# Reading a minibinder's interface with dUTP diphosphatase

A phenylalanine on one strand of the target, dUTP diphosphatase from Lactobacillaceae, is the landmark of this site, and two helices of an 87-residue minibinder gather around its ring. Every structure and every effect on binding described here comes from computation, not from experiment.

Target sequence: MPKVFLKYKKMTASAIAPHKVHPDDTGFGLYADQTVYFAPFETKRVSLGISIQLNKGYLSEIRPEPEFTIQSPAKCIQTIIGNGYHDEIMAIFVNLSNQPNQINKGDKVCQLVIRRDTQARPVECGVVNESDRND

Starting binder: SKAEESRQRAIAILKGVKKASEGNEKDFKDFIGSVDADKVYEAIKNLASKKLLNATVLLILFAKKVESKEERKQIKKGAEALLEALS

Backbone model:
């Protein structure tokens, strides 16, 4: 089975490498590279300080991190990072609170989950064929 | 008015989310799975506060991805905060 590599580049001196605490964790921890202030109900992008590269045929998702999610009203919105995206990765957060909030530089705020990228091409046809049925 | 109609729809949606978040995992997933974020947006797009409109839609999107009881409690808190802001 071919190995899948998560190549990454720190784009700032303060950036933290993606990290798994345990080898069987679903995703790599990702860390805020700047303190970000939120007004009530504000949506903001949060810099993660790195860019990534994966083997052809793979993509990644930025997903909520469970511990941060239960501790903060700032909620991570899942996003997909395509294989061809090489700029700094960013997380999207919404402050679901009547109060101001912040994410601190260095906080583990989300996770990166690697997935196989199944590509399909659309093909227009006049009729969807019934011959693919199984008994 | 269109804004008031949107406000009432947002309140109804958020009350449903809050109630679902107070129940068991199956009822929560059934409710949230039946909610279409695009239809929610269309139902509340005339909300006077675009910030609250966006936060409501984003709460729905976040809720579709939660997997634990602790995360469901966070959905409840978010719904309550939005209901207060809309009152």
């Amino acid at each position: 089975m071919p190995k899948v590599f998560l190549k990454y580049k720190k784009m700032t001196a303060s950036a933290i490498a993606p990290h798994k605490v345990h080898p069987d964790d679903t995703g790599f921890g990702l860390y805020a590279d700047q303190t970000v202030y939120f007004a009530p109900f504000e949506t903001k992008r949060v810099s993660l300080g790195i860019s990534i590269q994966l083997n052809k045929g793979y993509l990644s998702e930025i997903r909520p991190e469970p511990e941060f999610t239960i501790q903060s009203p700032a909620k991570c919105i899942q996003t997909i990072i395509g294989n061809g995206y090489h700029d700094e990765i960013m997380a999207i957060f919404v402050n679901l609170s009547n109060q101001p909030n912040q994410i601190n530089k260095g906080d583990k705020v989300c996770q990166l989950v690697i997935r196989r990228d199944t590509q399909a091409r659309p093909v227009e046809c006049g009729v969807v064929n019934e011959s693919d049925r199984n008994d | 008015s269109k804004a008031e109609e949107s406000r009432q729809r947002a309140i109804a949606i958020l009350k449903g989310v809050k109630k679902a978040s107070e129940g068991n995992e199956k009822d929560f997933k059934d409710f949230i799975g039946s909610v279409d974020a695009d239809k929610v947006y269309e139902a509340i797009k005339n909300l006077a506060s675009k910030k609250l409109l966006n936060a409501t839609v984003l709460l729905i999107l976040f809720a579709k991805k939660v997997e634990s009881k602790e995360e469901r409690k966070q959905i409840k808190k978010g719904a309550e905060a939005l209901l207060e802001a809309l009152s």

That phenylalanine is the target's Phe41, and the helices are the binder's fourth and fifth. Each round makes a mutation in the template, meaning the best design so far, which at first is the starting binder.

## Round 1: A55Y

The binder's Ala55, in helix 4, rests against the target's Phe41. How should the A55Y variant rank against the template in binding?

Prediction: Far below it. The variant cannot be placed reliably on the target, probably because a tyrosine ring does not fit where a methyl group sat.

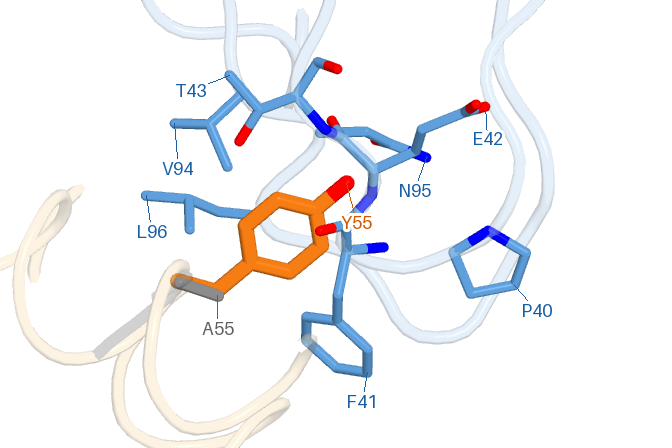
A55Y overlaid on the template's pose, with the old side chain gray, the new one orange, and target residues including Phe41, Val94 and Leu96 blue. Throughout, dashed lines are the polar contacts of just the one model drawn; some don't hold up in repeat predictions, and the text doesn't count them.

## Round 2: L82V

The binder's Leu82 meets the target's Phe41 from helix 5. Suppose someone swapped in L82V. Would that be an upgrade for binding?

Prediction: No, a downgrade. Val82 still touches Phe41, and the binder's Glu70 gains contact with the target's Ile70, but the shorter valine likely covers the aromatic ring less well.

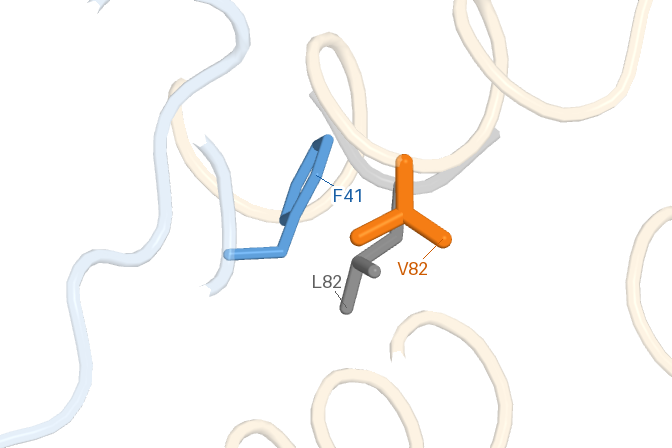
L82V beside the target's Phe41.

## Round 3: L59E

In binder helix 4, Leu59 lies against the target's Leu96. Is L59E a neutral change as far as binding goes?

Prediction: No, it is highly detrimental. No dependable bound arrangement emerges. Burying a carboxylate against leucine would cost it its water without supplying a polar partner, a likely cause.

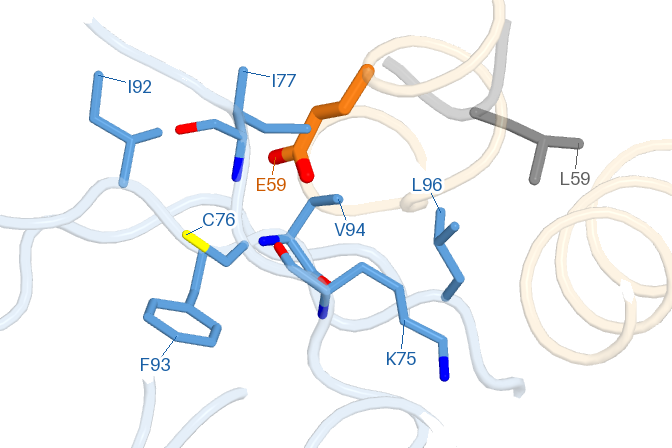
L59E overlaid on the template's pose, near the target's Ile77, Val94 and Leu96.

## Round 4: A81Y

The binder's Ala81, in helix 5, touches the target's Phe41 and Ser97, and its backbone hydrogen-bonds to the target's Asn98. Is A81Y tolerated without loss of affinity?

Prediction: No, affinity is lost. Tyr81 touches the same residues, but the backbone hydrogen bond disappears. The larger side chain may hold the helix away from the target's loop.

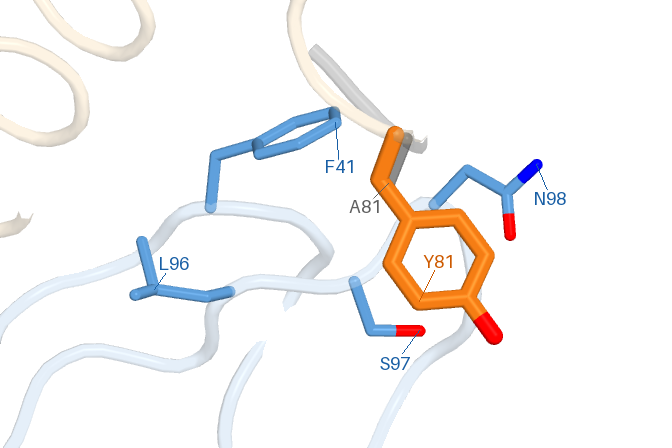
A81Y with the target's Phe41, Ser97 and Asn98.

## Round 5: L82Y

The template still has Leu82 against the target's Phe41. Where should the L82Y variant rank in binding?

Prediction: Far below the template. The binder finds no convincing position on the target. Aromatic rings can stack favorably, but tyrosine is probably too broad and rigid for this space.

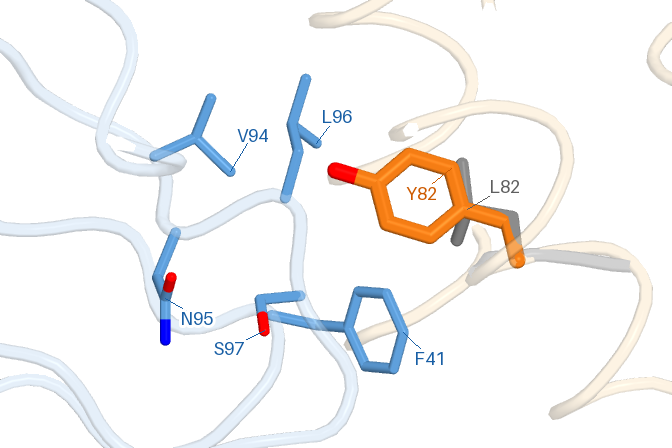
L82Y overlaid on the template's pose, near the target's Phe41 and Leu96.

## Round 6: Q74Y

Gln74, in binder helix 5, lies against the target's Ile70 and Lys75, hydrogen-bonding to Lys75 and to the backbone of Ile70. Would swapping in Q74Y upgrade binding?

Prediction: No, it is a downgrade. Tyr74 keeps the packing and the bond to Ile70 but loses the bond to Lys75. The binder's Glu70 and Glu71 gain contact with the target's Ile70 and Thr69, respectively, apparently too little to make up for glutamine's amide.

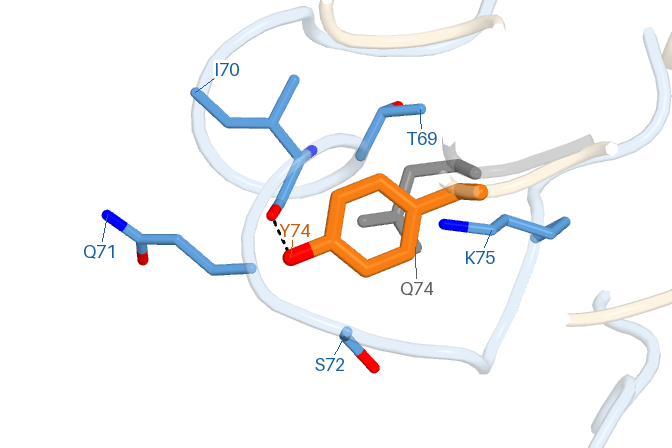
Q74Y with the target's Thr69, Ile70 and Lys75.

## Round 7: L52A

The binder's Leu52, in helix 4, presses on the target's Phe41. Is L52A neutral for binding?

Prediction: No, it is detrimental. Ala52 makes no lasting contact with the target, and the binder's neighboring Lys51 also loses touch with Phe41. Leucine's reach seems necessary to cover this side of the ring.

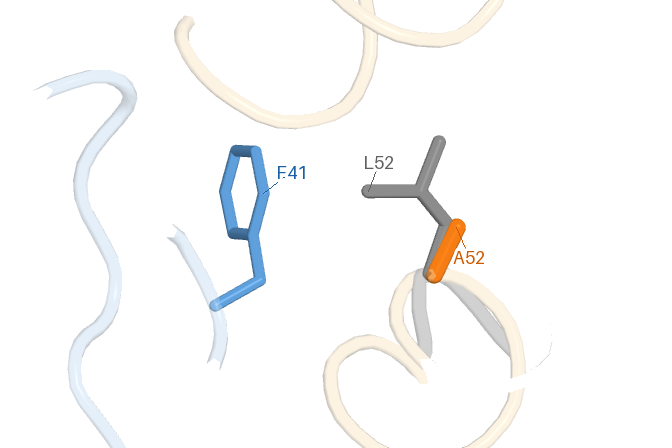
L52A next to the target's Phe41.

## Round 8: E70I

The binder's Glu70, in helix 5, only grazes the target's Ile70. Is E70I tolerated without loss of affinity?

Prediction: No, much affinity is lost. The modelled complex becomes uncertain, which so faint an original contact does not explain.

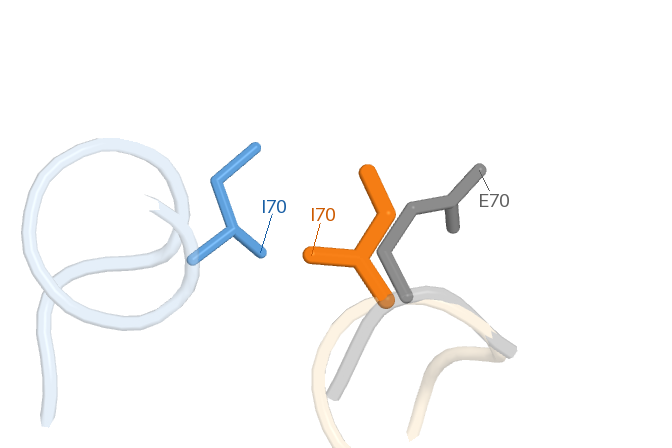
The binder's E70I overlaid on the template's pose, beside the target's Ile70.

## Round 9: F62T

From binder helix 4, Phe62 nestles among the target's Pro64, Thr69 and Lys75. How should the F62T variant rank against the template in binding?

Prediction: Far below it. No trustworthy docking remains. Small, polar threonine presumably cannot span the surface that the phenyl ring covered, suggesting an anchor here apart from the target's Phe41.

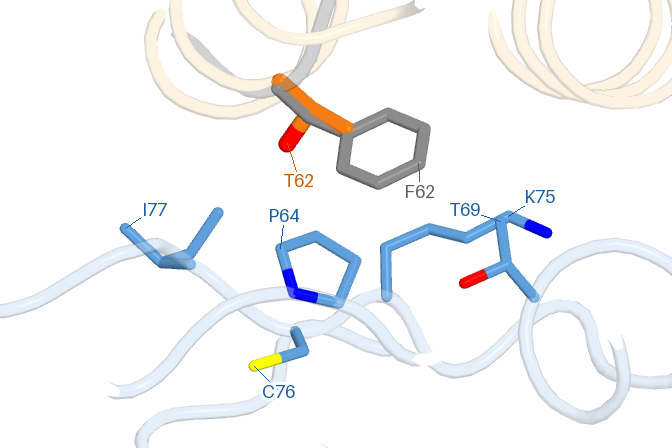
F62T overlaid on the template's pose, among the target's Pro64, Thr69 and Lys75.

## Round 10: L82F

The binder's Leu82 offers an aliphatic surface to the target's Phe41. Suppose someone swapped in L82F. Would binding be upgraded?

Prediction: No, severely downgraded. As with tyrosine, the binder's placement is unresolved. Phenylalanine has no hydroxyl, so the ring itself is the likely problem in both cases.

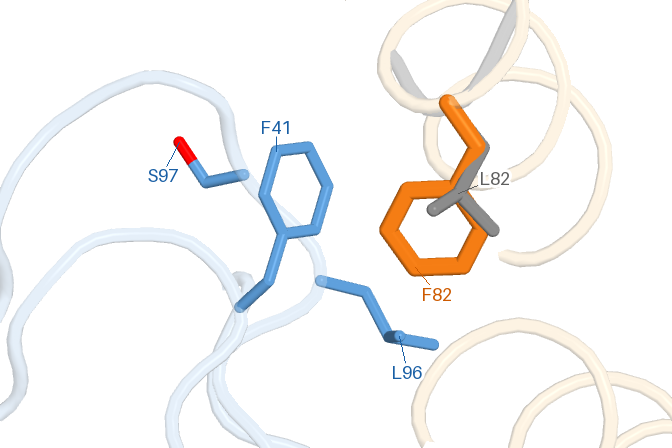
L82F overlaid on the template's pose, near the target's Phe41, Leu96 and Ser97.

## Round 11: K51R

Lys51, in binder helix 4, leans on the target's Phe41. Is K51R a neutral change for binding?

Prediction: No, it is beneficial, and K51R joins the template. Arg51 keeps the Phe41 contact, reaches the target's Glu42 and hydrogen-bonds to the backbone of the target's Pro40. Its long side chain and guanidinium donors probably account for the gain. The binder's Glu70 also settles against the target's Ile70, though it does so in poorer variants too.

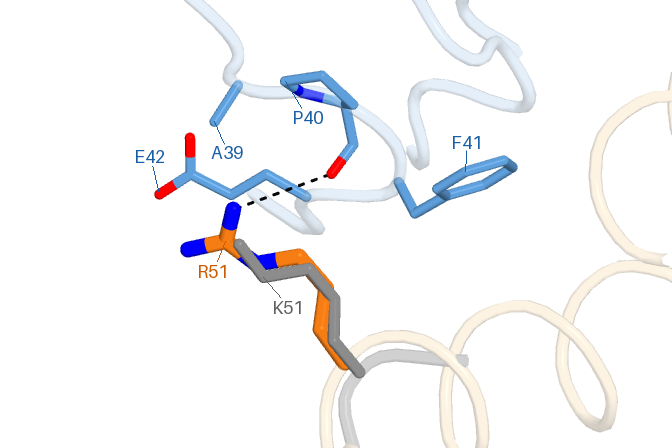
K51R with the target's Pro40, Phe41 and Glu42.

## Round 12: R51N

The template's Arg51 now engages the target's Pro40, Phe41 and Glu42. Is R51N tolerated without loss of affinity?

Prediction: No, affinity falls, so arginine stays. Asn51 touches only Phe41. Asparagine can donate hydrogen bonds too, but it appears too short to reach the Pro40 backbone.

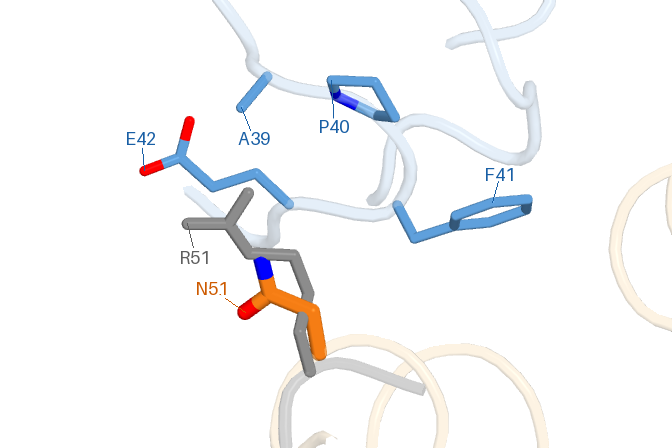
R51N facing the target's Pro40, Phe41 and Glu42.

## Round 13: K65T

The binder's Lys65, in helix 4, contacts the target's Gln78. How should the K65T variant rank against the template in binding?

Prediction: Above it, and K65T is carried forward with K51R. Thr65 also touches Gln78, so the contacts leave the gain unexplained. One possibility is that a shorter, uncharged side chain costs less to immobilize here.

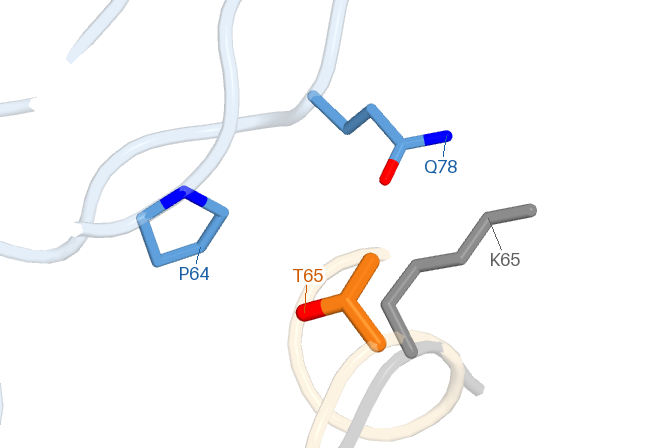
K65T near the target's Pro64 and Gln78.

## Round 14: Y41E

The binder's own Tyr41, in helix 3, has no persistent contact with the target. Suppose someone swapped in Y41E. Would that upgrade binding?

Prediction: No, it is more of a wash, and the template keeps tyrosine. Glu41 likewise stays off the target, which probably explains why such different chemistry matters so little.

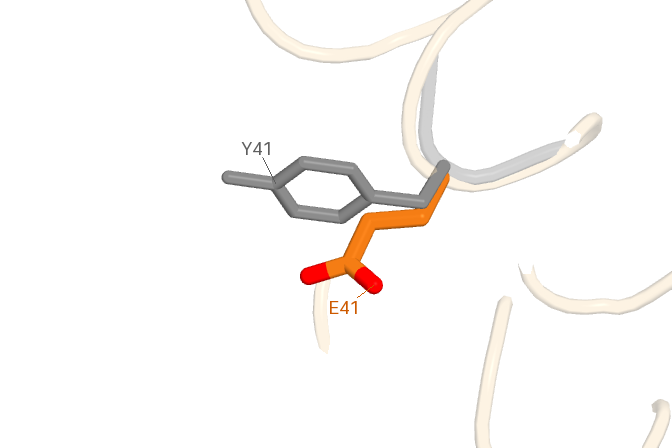
The binder's Y41E, with no target residue close enough to draw.

## Round 15: D27A

Asp27, in binder helix 2, does not steadily touch the target. Is D27A neutral as far as binding goes?

Prediction: Yes, about neutral, and the template is unchanged. Ala27 gains no contact, so the charge at this position seems irrelevant to the interface.

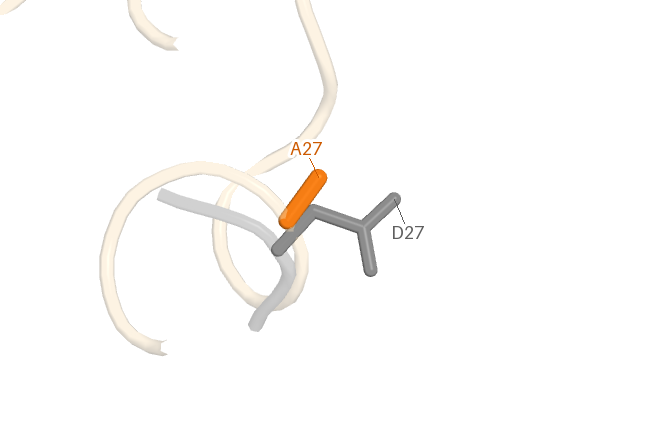
The binder's D27A, with no target residue within drawing range.

## Round 16: L82F

With Arg51 and Thr65 in the template, the binder's Leu82 still sits on the target's Phe41. Is L82F tolerated in this background without loss of affinity?

Prediction: No, affinity drops sharply. This time the complex can be modelled: Phe82 touches the target's Phe41 and Leu96, while the binder's Ala81 trades its backbone hydrogen bond to the target's Asn98 for simple contact. The ring may wedge helix 5 out of position, so touching more residues need not mean a better fit.

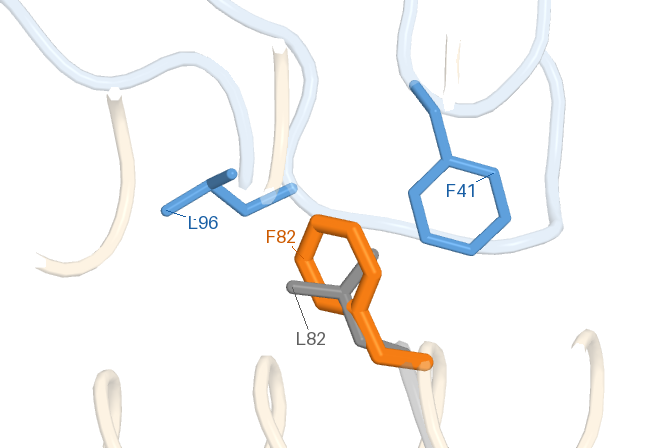
L82F with the target's Phe41 and Leu96.

## Round 17: L59K

The binder's Leu59 makes a nonpolar contact with the target's Leu96. Where should the L59K variant rank in binding?

Prediction: Far below the template. No reliable complex results. Since both lysine and glutamate fare badly, the likely cause is replacing a hydrophobic side chain with a charge of either sign.

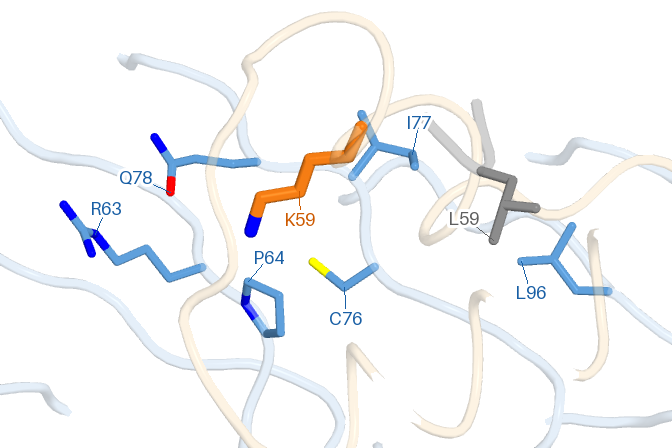
L59K overlaid on the template's pose, near the target's Arg63, Ile77 and Leu96.

## Round 18: A55M

The binder's Ala55 holds its methyl group against the target's Phe41. Would swapping in A55M be an upgrade for binding?

Prediction: No, a large downgrade. The bound position is again uncertain. Methionine is flexible and nonpolar yet fares badly, as tyrosine does, which points to lack of room.

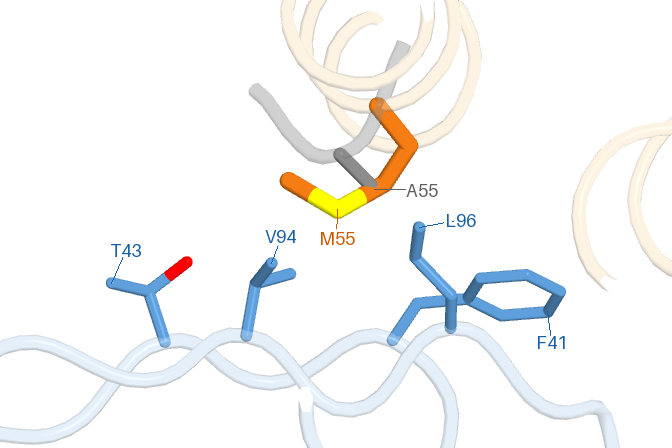
A55M with the target's Phe41, Thr43, Val94 and Leu96.

## The resulting design

The best design overall is K51R+K65T, predicted to bind far better than the starting binder.

Final sequence: SKAEESRQRAIAILKGVKKASEGNEKDFKDFIGSVDADKVYEAIKNLASKRLLNATVLLILFAKTVESKEERKQIKKGAEALLEALS

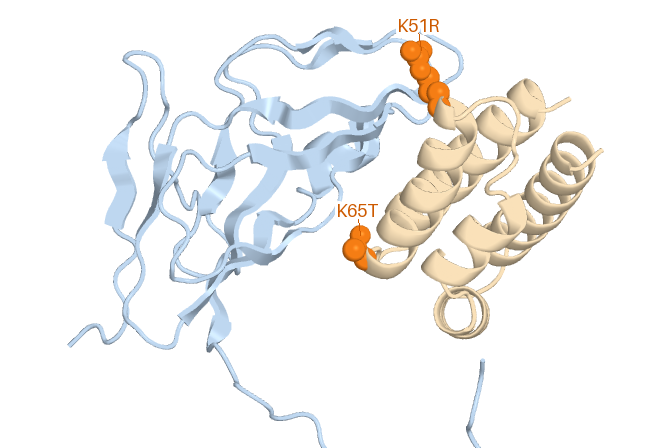
The whole final complex, with the target pale blue, the binder pale orange, and the K51R+K65T side chains as orange spheres.

## What this target wants

The predictions favor a close-fitting nonpolar cradle around the target's Phe41, with leucines at binder positions 52 and 82 and alanines at 55 and 81. They also favor hydrophobic Leu59 against the target's Leu96, and aromatic Phe62 among the target's Pro64, Thr69 and Lys75. The binder's Leu58 and Ala85 add packing, and its Glu84 hydrogen-bonds to the target's Asn98, but these positions go untested.

Around that core, the preferred binder residues are arginine at 51 to reach the target's Pro40 backbone, glutamine at 74 to bond with the target's Ile70 and Lys75, and threonine over lysine at 65.

The predictions disfavor added bulk at binder positions 55 and 81, aromatic rings at 82, charge at 59, isoleucine at 70, and shorter side chains at 51, 52, 62 and 82.